# Designing a minibinder against a Clostridium DUF1284 protein

The target is a DUF1284 domain-containing protein from Clostridium.

Target sequence: MLLLRPHHINCIFFYKGLGYSEDFVKGMNSVLKLIKENPNIEIKLIVKCDKLCDNCPNMQLNNVCITKENVARLDYNTLEIYNLKENQEYAFNEIINIIYKNFNSNKFHKICSSCNWYKEGVCNDNIIADHLKNWSF

Starting binder: QTLREEIDEFMKKMKRLARRKAKILLRKLRKKGLSDIEARFKAHSSLMKTATKAVFEFAKKHNLSEEEVSKIANELNDFMFEVLKAQ

Structure prediction before any mutation:
């Protein structure tokens, strides 16, 4: 069982190796490896800090993201636009079928447009197209 | 001095510090051969890690709500992106 905040779905799927620190990059690669080796892994969608948040510079000592209101807004937008439910368990292949098999880039841009790294060009149409080719559906 | 005035002064101090440190950090990271986006990613992490600690302590001292903490932190987070982009 992998606990994941909803907006991290896109971040994991389109990850290119950039990150805040070596520990953050190791955490992302660990999750990617787990998913690629176990494509039916059960994922529970939580609007709380997940394992990827552990190495984020916005993580407070009380294990709460200091920017949590904006991050939670990203999470709820992801749930709404992708028609997913908070606290529900999905096989990762279910998520792929819902979101990426018939990928709608307008939904991706709508969700991620308020993310500062998206605005900086870290996630763009070229990266989306490249990763869609490389993921096994 | 009102709480609003204390918050404004705290923000002014944090932004001044971030602007100074952003220049130093980016110069150092670019000298190591990192691309522009990689350097900005790592510099942002360094600046925001310090800011997260400072905001947490400020919030405890002034008994701020989670909503107010989040507003302050988001403003600083956005400022870090702007100041690093300008370097």
């Amino acid at each position: 069982m992998l606990l994941l905040r909803p907006h991290h779905i896109n971040c994991i799927f389109f990850y290119k190796g950039l990150g805040y620190s070596e520990d953050f990059v190791k955490g992302m690669n660990s999750v990617l490896k787990l998913i690629k080796e176990n494509p039916n892994i059960e994922i529970k969608l939580i609007v709380k800090c997940d394992k990827l948040c552990d190495n984020c510079p916005n993580m407070q000592l009380n294990n709460v993201c200091i920017t949590k209101e904006n991050v939670a807004r990203l999470d709820y937008n992801t749930l709404e636009i992708y028609n997913l439910k908070e606290n529900q368990e999905y096989a990762f292949n279910e998520i792929i079928n819902i979101i990426y098999k018939n990928f709608n880039s307008n939904k991706f841009h709508k969700i991620c447009s308020s993310c500062n790294w998206y605005k900086e060009g870290v996630c763009n149409d070229n990266i989306i197209a490249d990763h869609l080719k490389n993921w096994s559906f | 001095q009102t709480l609003r005035e204390e918050i404004d002064e705290f923000m002014k101090k944090m932004k001044r510090l971030a602007r100074r440190k952003a220049k130093i950090l980016l110069r150092k990271l670019r000298k190591k051969g990192l691309s522009d986006i990689e350097a900005r990613f790592k510099a942002h992490s360094s600046l925001m890690k310090t800011a997260t600690k400072a905001v947490f302590e400020f919030a405890k001292k002034h008994n701020l709500s989670e909503e107010e903490v989040s507003k302050i932190a988001n403003e600083l987070n956005d400022f870090m992106f702007e100041v690093l982009k300008a370097q």

All structures and outcomes here are computed predictions, and none has been confirmed by experiment.

## 1. K42R

Binder K42, on helix 2, only grazes the target loop formed by G19, Y20 and S21. The K42R change seems to help predicted binding. Arginine donates a hydrogen bond to the backbone of target G19 and lies against Y20 and S21. Its longer reach and broad guanidinium group probably suit this loop. The mutant becomes the parent sequence, against which further swaps are judged.

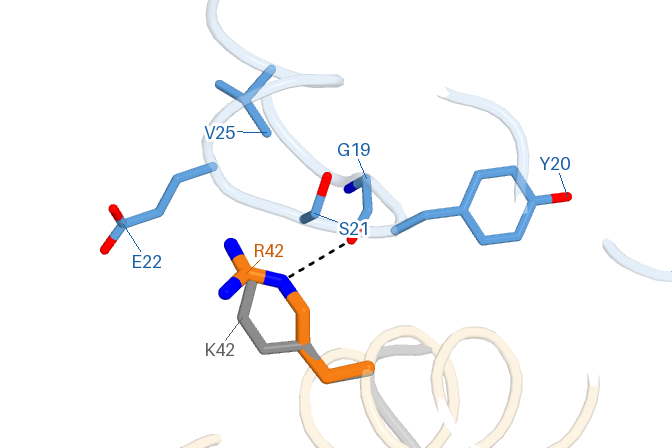
K42R beside target G19, Y20 and S21, with the old side chain in gray, the new one in orange and target residues in blue. Dashes in these pictures mark polar contacts in a single prediction; the text goes by what most predictions agree on, which may be fewer bonds.

## 2. I37V, V55M and S70K

On binder helix 2, I37 rests on target L18 and V122, and V55 on target I66. On helix 3, S70 touches target E69. Together, the substitutions sharply reduce predicted affinity. The mutant cannot be placed reliably on the target, so its contacts are unknown. Trimming one hydrophobic side chain or crowding another could be responsible, but the effects cannot be separated. All three swaps are dropped.

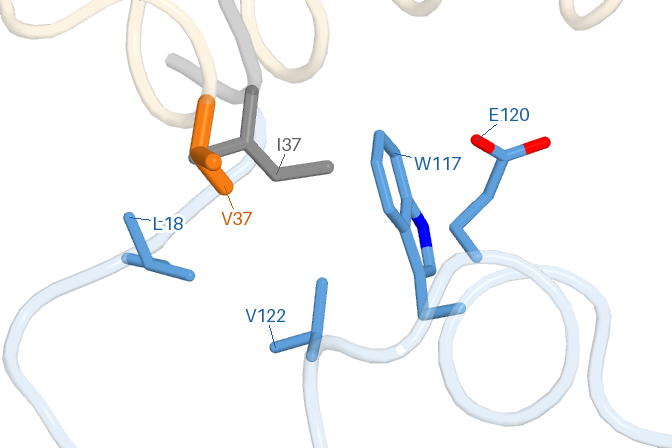
I37V with target L18, W117, E120 and V122.

## 3. E38Y

Binder E38, on helix 2, leans on target L18. E38Y probably impairs binding, according to the prediction. Although an aromatic ring might seem a good partner for leucine, no dependable binding arrangement emerges, leaving the loss unexplained. E38 stays.

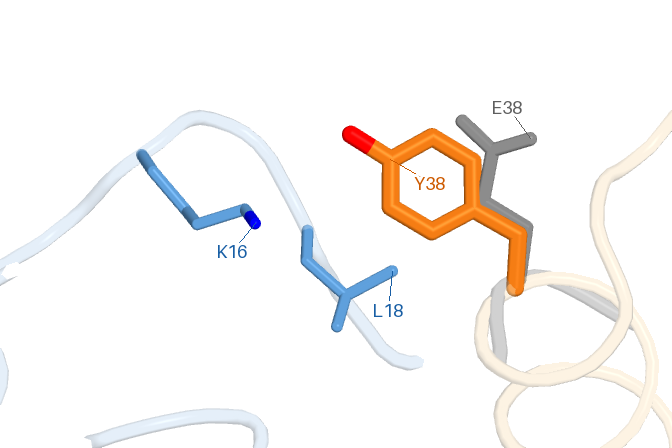
E38Y near target K16 and L18.

## 4. R42Q, T52Y and K85E

Binder R42 holds the target's G19 backbone. Farther along helix 2, T52 hydrogen-bonds to the backbone of target P57 and nestles among N58, Q60 and I66. K85, on helix 3, brushes target E120. These changes seem to hurt predicted binding badly, and the complex becomes too uncertain to read. Tyrosine may overfill the threonine's site, glutamine may lose the loop, or the new glutamate may repel E120. No single swap can be blamed, and none is kept.

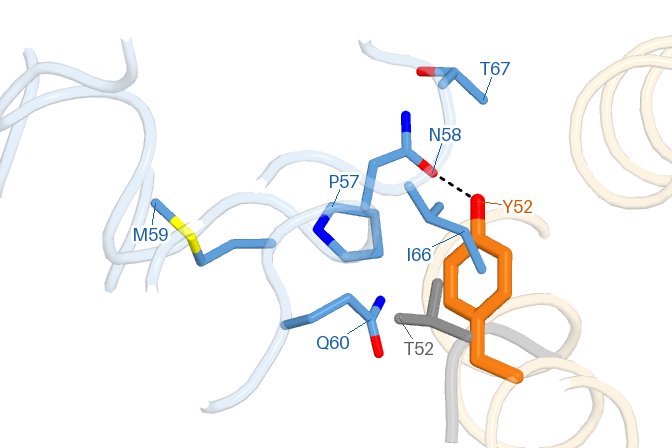
T52Y among target P57, N58, Q60 and I66.

## 5. N77M

Binder N77, on helix 3, has only glancing contact with target N58 and N116. The N77M substitution is roughly neutral with respect to predicted affinity. Methionine skims the same residues and target T67, with small contact gains elsewhere. These polar neighbours probably offer little for a hydrophobic side chain to bury itself against. The parent sequence keeps N77.

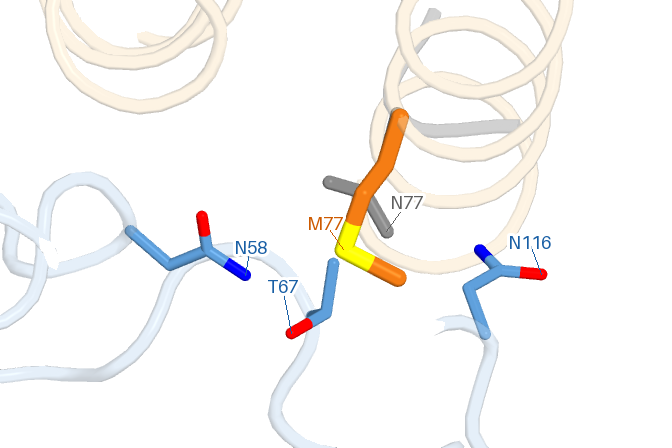
N77M near target N58, T67 and N116.

## 6. F41M

Binder F41, on helix 2, sits among target L18, G19, Y20, W117 and V122. F41M probably weakens binding in the model. Methionine keeps these partners except V122, but binder I37 loses target L18, binder M48 loses target N58, and binder S45 loses its hydrogen bond to target Y20. A flexible chain likely fills this hydrophobic site less well than a flat ring. F41 is retained.

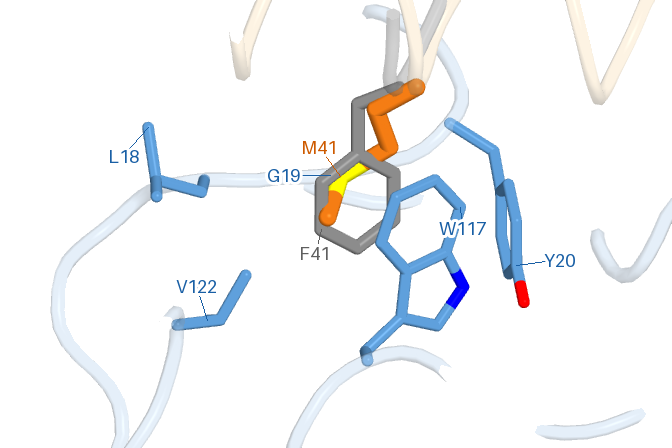
F41M among target L18, G19, Y20, W117 and V122.

## 7. S45G

Binder S45, on helix 2, contacts target Y20 and P57 and hydrogen-bonds to the Y20 backbone. The S45G change seems to help predicted binding greatly. Glycine gives up the hydrogen bond and only just reaches those residues, while binder H44 now settles against target Y20. Removing the side chain may let the helix sit more snugly, enough to outweigh both the lost bond and glycine's usual cost to helix stability. This mutant is the new parent sequence.

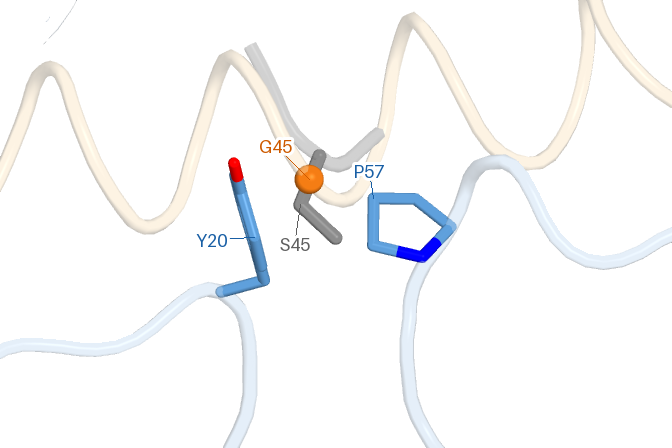
S45G beside target Y20 and P57.

## 8. F41Y, R42K and F56Y

Binder F41 lies against target L18, G19, Y20 and W117, and R42 bonds to the G19 backbone. Near the end of helix 2, F56 covers target Q60, L61 and N62. The combined substitutions leave predicted affinity about where it was. Both tyrosines keep the phenylalanines' partners, whereas lysine loses the hydrogen bond and touches only target S21. The added hydroxyls appear tolerable, although a gain from one swap could mask a loss from another. The parent sequence is unchanged.

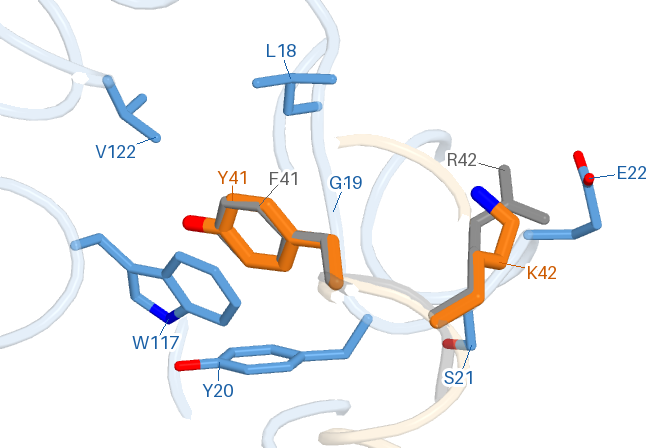
F41Y and R42K with target L18, G19, Y20, S21 and W117.

## 9. M48H

Binder M48, in the middle of helix 2, presses on target P57 and N58. M48H probably impairs binding severely, as modelled. Histidine keeps both partners and even adds a hydrogen bond to N58, though binder N74 loses target T67. A rigid, polar ring may fit against proline less well than pliable methionine does, and burying it means stripping away water. An extra hydrogen bond need not repay that cost. The swap is discarded.

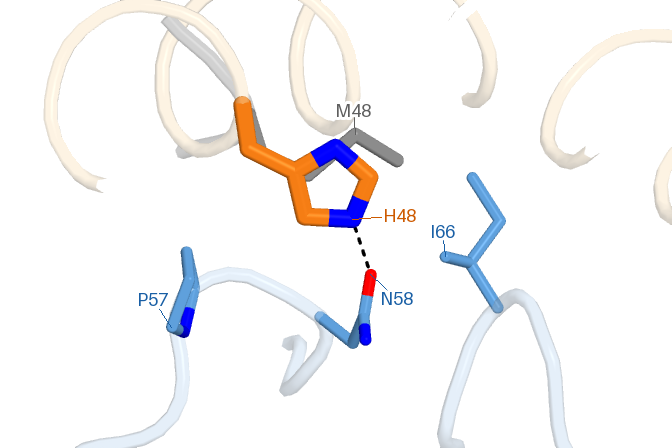
M48H with target P57, N58 and I66.

## 10. F41M

This swap is now made in the parent sequence carrying G45, where binder F41 contacts target L18, G19, Y20 and W117. The F41M change again seems to hurt predicted binding. Methionine reaches the same residues, but binder I37 once more leaves target L18, this time touching E120. The repeat suggests that the ring both fills its own site and helps position its neighbour. F41 stays.

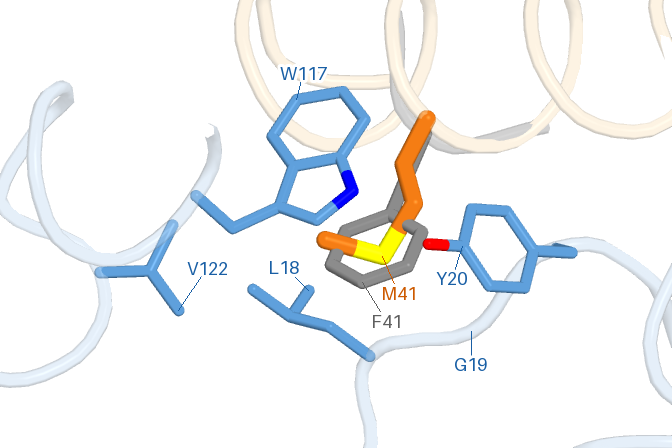
F41M with target L18, G19, Y20 and W117.

## 11. R42Y, K49M and D78Y

Binder R42 hydrogen-bonds to the backbone of target G19, K49 on helix 2 touches target P57, and D78 on helix 3 hydrogen-bonds to target N116. These substitutions reduce predicted affinity. Y42 lies on target Y20 and S21 without the backbone bond, M49 still touches P57, and Y78 finds no lasting partner. The lost hydrogen bonds are a plausible cause, though the share of each swap is unknown. None is carried forward.

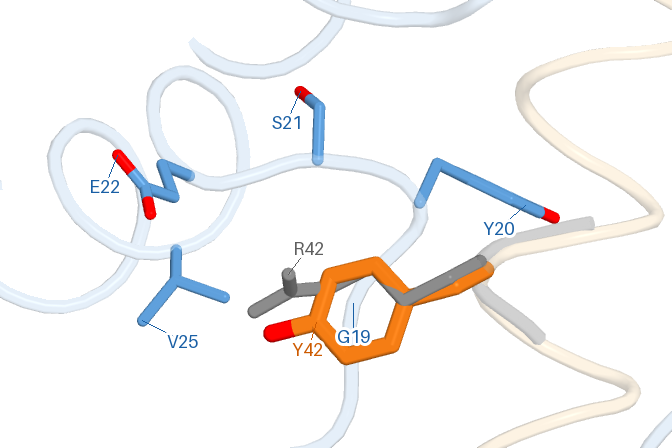
R42Y beside target G19, Y20 and S21.

## 12. F41R

Binder F41 occupies the site lined by target L18, G19, Y20 and W117. F41R probably impairs binding, and the predicted loss is large. Arginine contacts the same residues, and binder I37 loses target L18, as it does with methionine. The heavier penalty likely comes from placing a charge in a mostly nonpolar site without an acidic partner. The parent sequence keeps its phenylalanine.

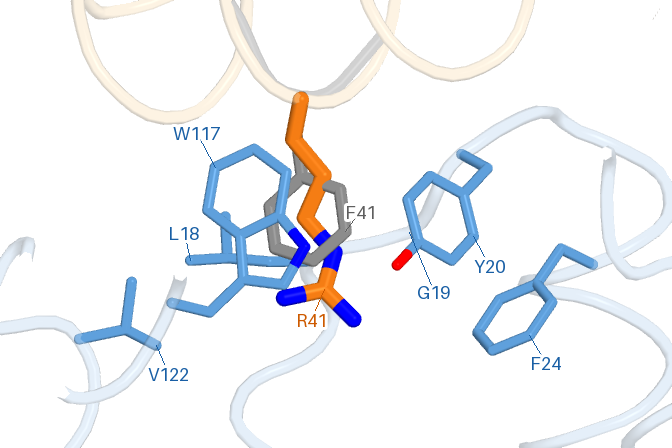
F41R among target L18, G19, Y20 and W117.

## 13. F56Y, S70D and A73G

Binder F56 covers target Q60, L61 and N62. On helix 3, S70 touches target E69 and A73 rests on target I66. Together, the changes seem to help predicted binding.

Y56 keeps the same partners. D70 hydrogen-bonds to the backbone of target K68 and E69, despite lying near E69's negative charge, and G73 only grazes target I66 and T67. Binder N77 gains target T67, while binder K49 and V69 lose target P57 and I66, respectively. Helix 3 may be settling into a better fit, but no swap can take the credit alone. All three enter the parent sequence.

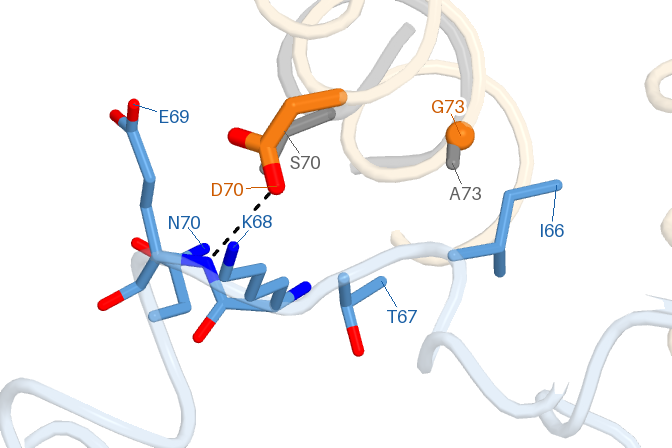
S70D and A73G with target I66, T67, K68 and E69.

## 14. M48H

In the updated parent sequence, binder M48 rests on target P57 alone. The M48H substitution greatly reduces predicted affinity, and this time no trustworthy placement of the binder is found. A large loss in both backgrounds supports the idea that this position needs a nonpolar, adaptable side chain. M48 remains.

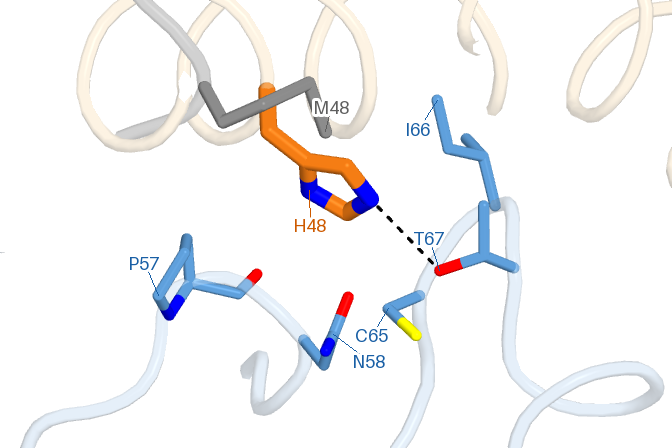
M48H near target P57, N58 and I66.

## 15. N63G

Binder N63 lies in the loop between helices 2 and 3 and has no consistent contact with the target. N63G probably makes no difference to predicted binding. Glycine stays clear of the target too, as expected for a position away from the interface. The swap is not adopted.

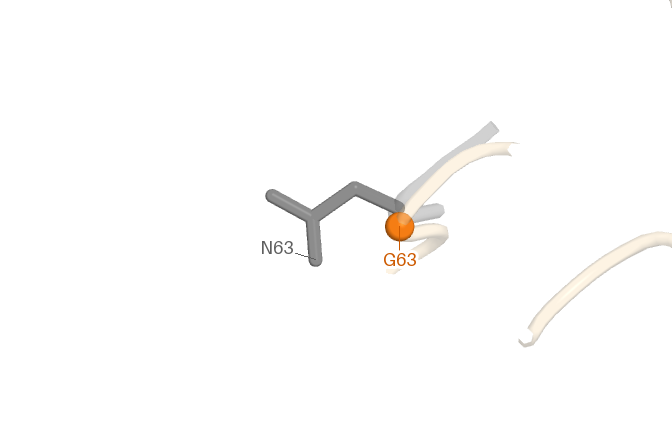
N63G, with no target residue close enough to be drawn.

## 16. F41M, M48H and E67S

Binder F41 contacts target L18, G19, Y20 and W117, and M48 contacts target P57. Binder E67, on helix 3, has no regular partner on the target. These changes seem to hurt predicted binding greatly, leaving the binder's position unresolved. F41M and M48H are each unfavorable alone and could account for the result, so little can be said about E67S. The mutant is set aside.

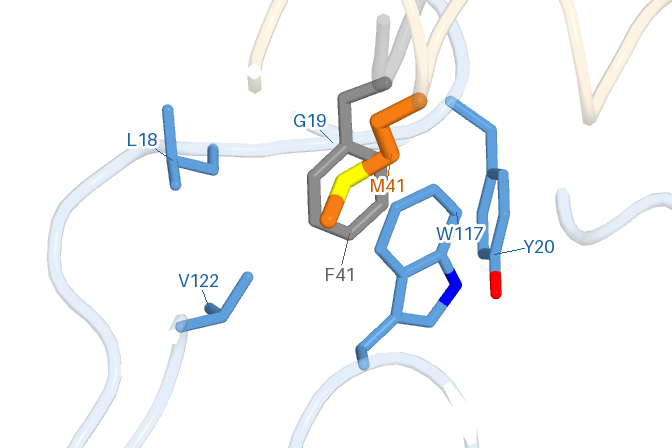
F41M near target L18, G19, Y20 and W117.

## 17. D70H

Binder D70 hydrogen-bonds to the backbone of target K68 and E69, close to the like charge of E69. The D70H substitution is about neutral with respect to predicted affinity. Histidine instead lies against target I66 and K68, and binder E66 loses its salt bridge to K68. New packing and relief from repulsion may offset the lost polar contacts, so aspartate's hydrogen bonds do not appear essential. The parent sequence keeps D70.

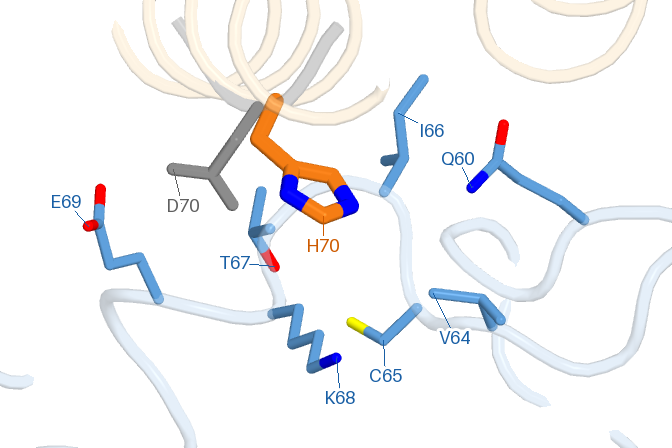
D70H with target I66, K68 and E69.

## 18. G45E

Binder G45 makes only the lightest contact with target Y20 and P57. G45E probably impairs binding, by a wide margin in the prediction. Glutamate presses on both residues, and binder H44 loses target Y20. Binder R42 gains a salt bridge to target E22 and binder M48 regains target N58, but these do not compensate. Since glycine also outperforms serine here, a side chain likely acts as a wedge, and burying a charge may add to the cost. G45 stays.

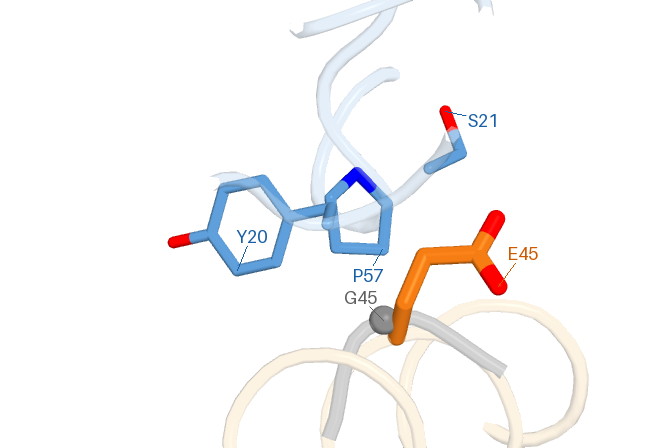
G45E beside target Y20, S21 and P57.

## 19. Y56L

Binder Y56 lies across target Q60, L61 and N62. The Y56L change seems to hurt predicted binding. Leucine keeps Q60 but trades L61 and N62 for target V64 and I66, while binder T52 gains target M59 and binder V69 regains I66. Phenylalanine and tyrosine both reach the outer part of this loop, which suggests that a broad ring covers it better than a shorter, branched chain. Y56 is retained.

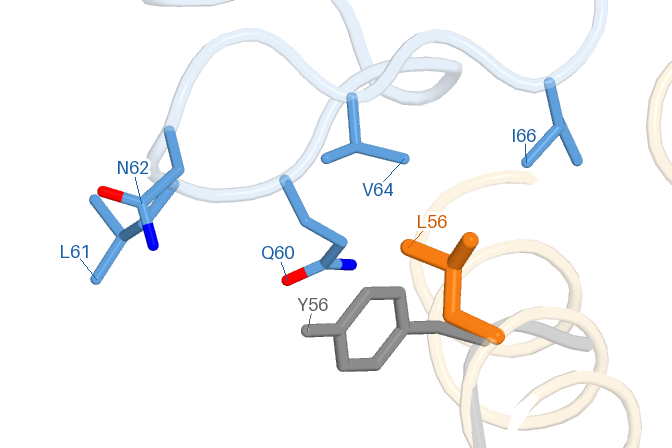
Y56L among target Q60, L61, N62, V64 and I66.

## The resulting design

The best design is mutant 13, which carries K42R, S45G, F56Y, S70D and A73G. It is predicted to bind far better than the starting binder, with a confidently modelled interface.

Final binder: QTLREEIDEFMKKMKRLARRKAKILLRKLRKKGLSDIEARFRAHGSLMKTATKAVYEFAKKHNLSEEEVDKIGNELNDFMFEVLKAQ

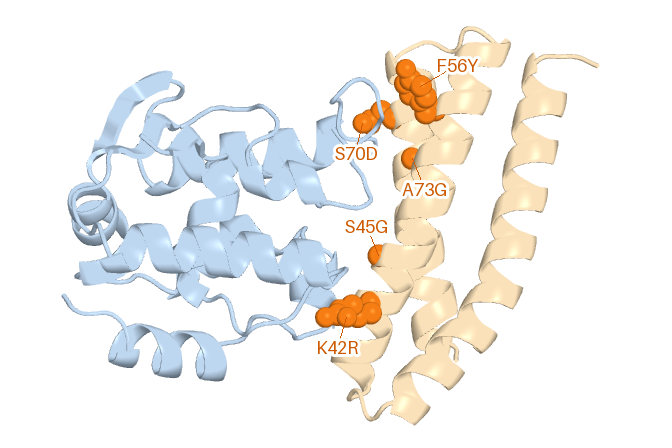
The whole final complex, with the target in pale blue, the binder in pale orange and side chains that differ from the start as orange spheres.

## What this target wants from a binder

The predictions favor a close fit along binder helix 2. They call for an aromatic ring at position 41 against target L18, Y20 and W117, glycine at 45 facing target Y20 and P57, and methionine at 48 on P57. Arginine at 42 can reach the target's G19 backbone, and an aromatic ring at 56 covers target Q60 to N62. Binder I37, T52 and V55 add packing, and T52 a backbone hydrogen bond, although their individual importance is not established.

Helix 3 meets a more polar surface. In the final model, binder E66 pairs with target K68, binder N74 and D78 hydrogen-bond to target N70 and N116, and binder F81 rests on target W117. Binder K85 joins R40 from helix 2 in pairing with target E120. Y56, D70 and G73 are favored as a group, while positions 63, 70 and 77 tolerate the single swaps tried.

The predictions argue against methionine or arginine at binder position 41, serine or glutamate at 45, histidine at 48, leucine at 56 and tyrosine at 38. Across this surface, they reward matching shape and nonpolar packing more consistently than an added hydrogen bond or salt bridge.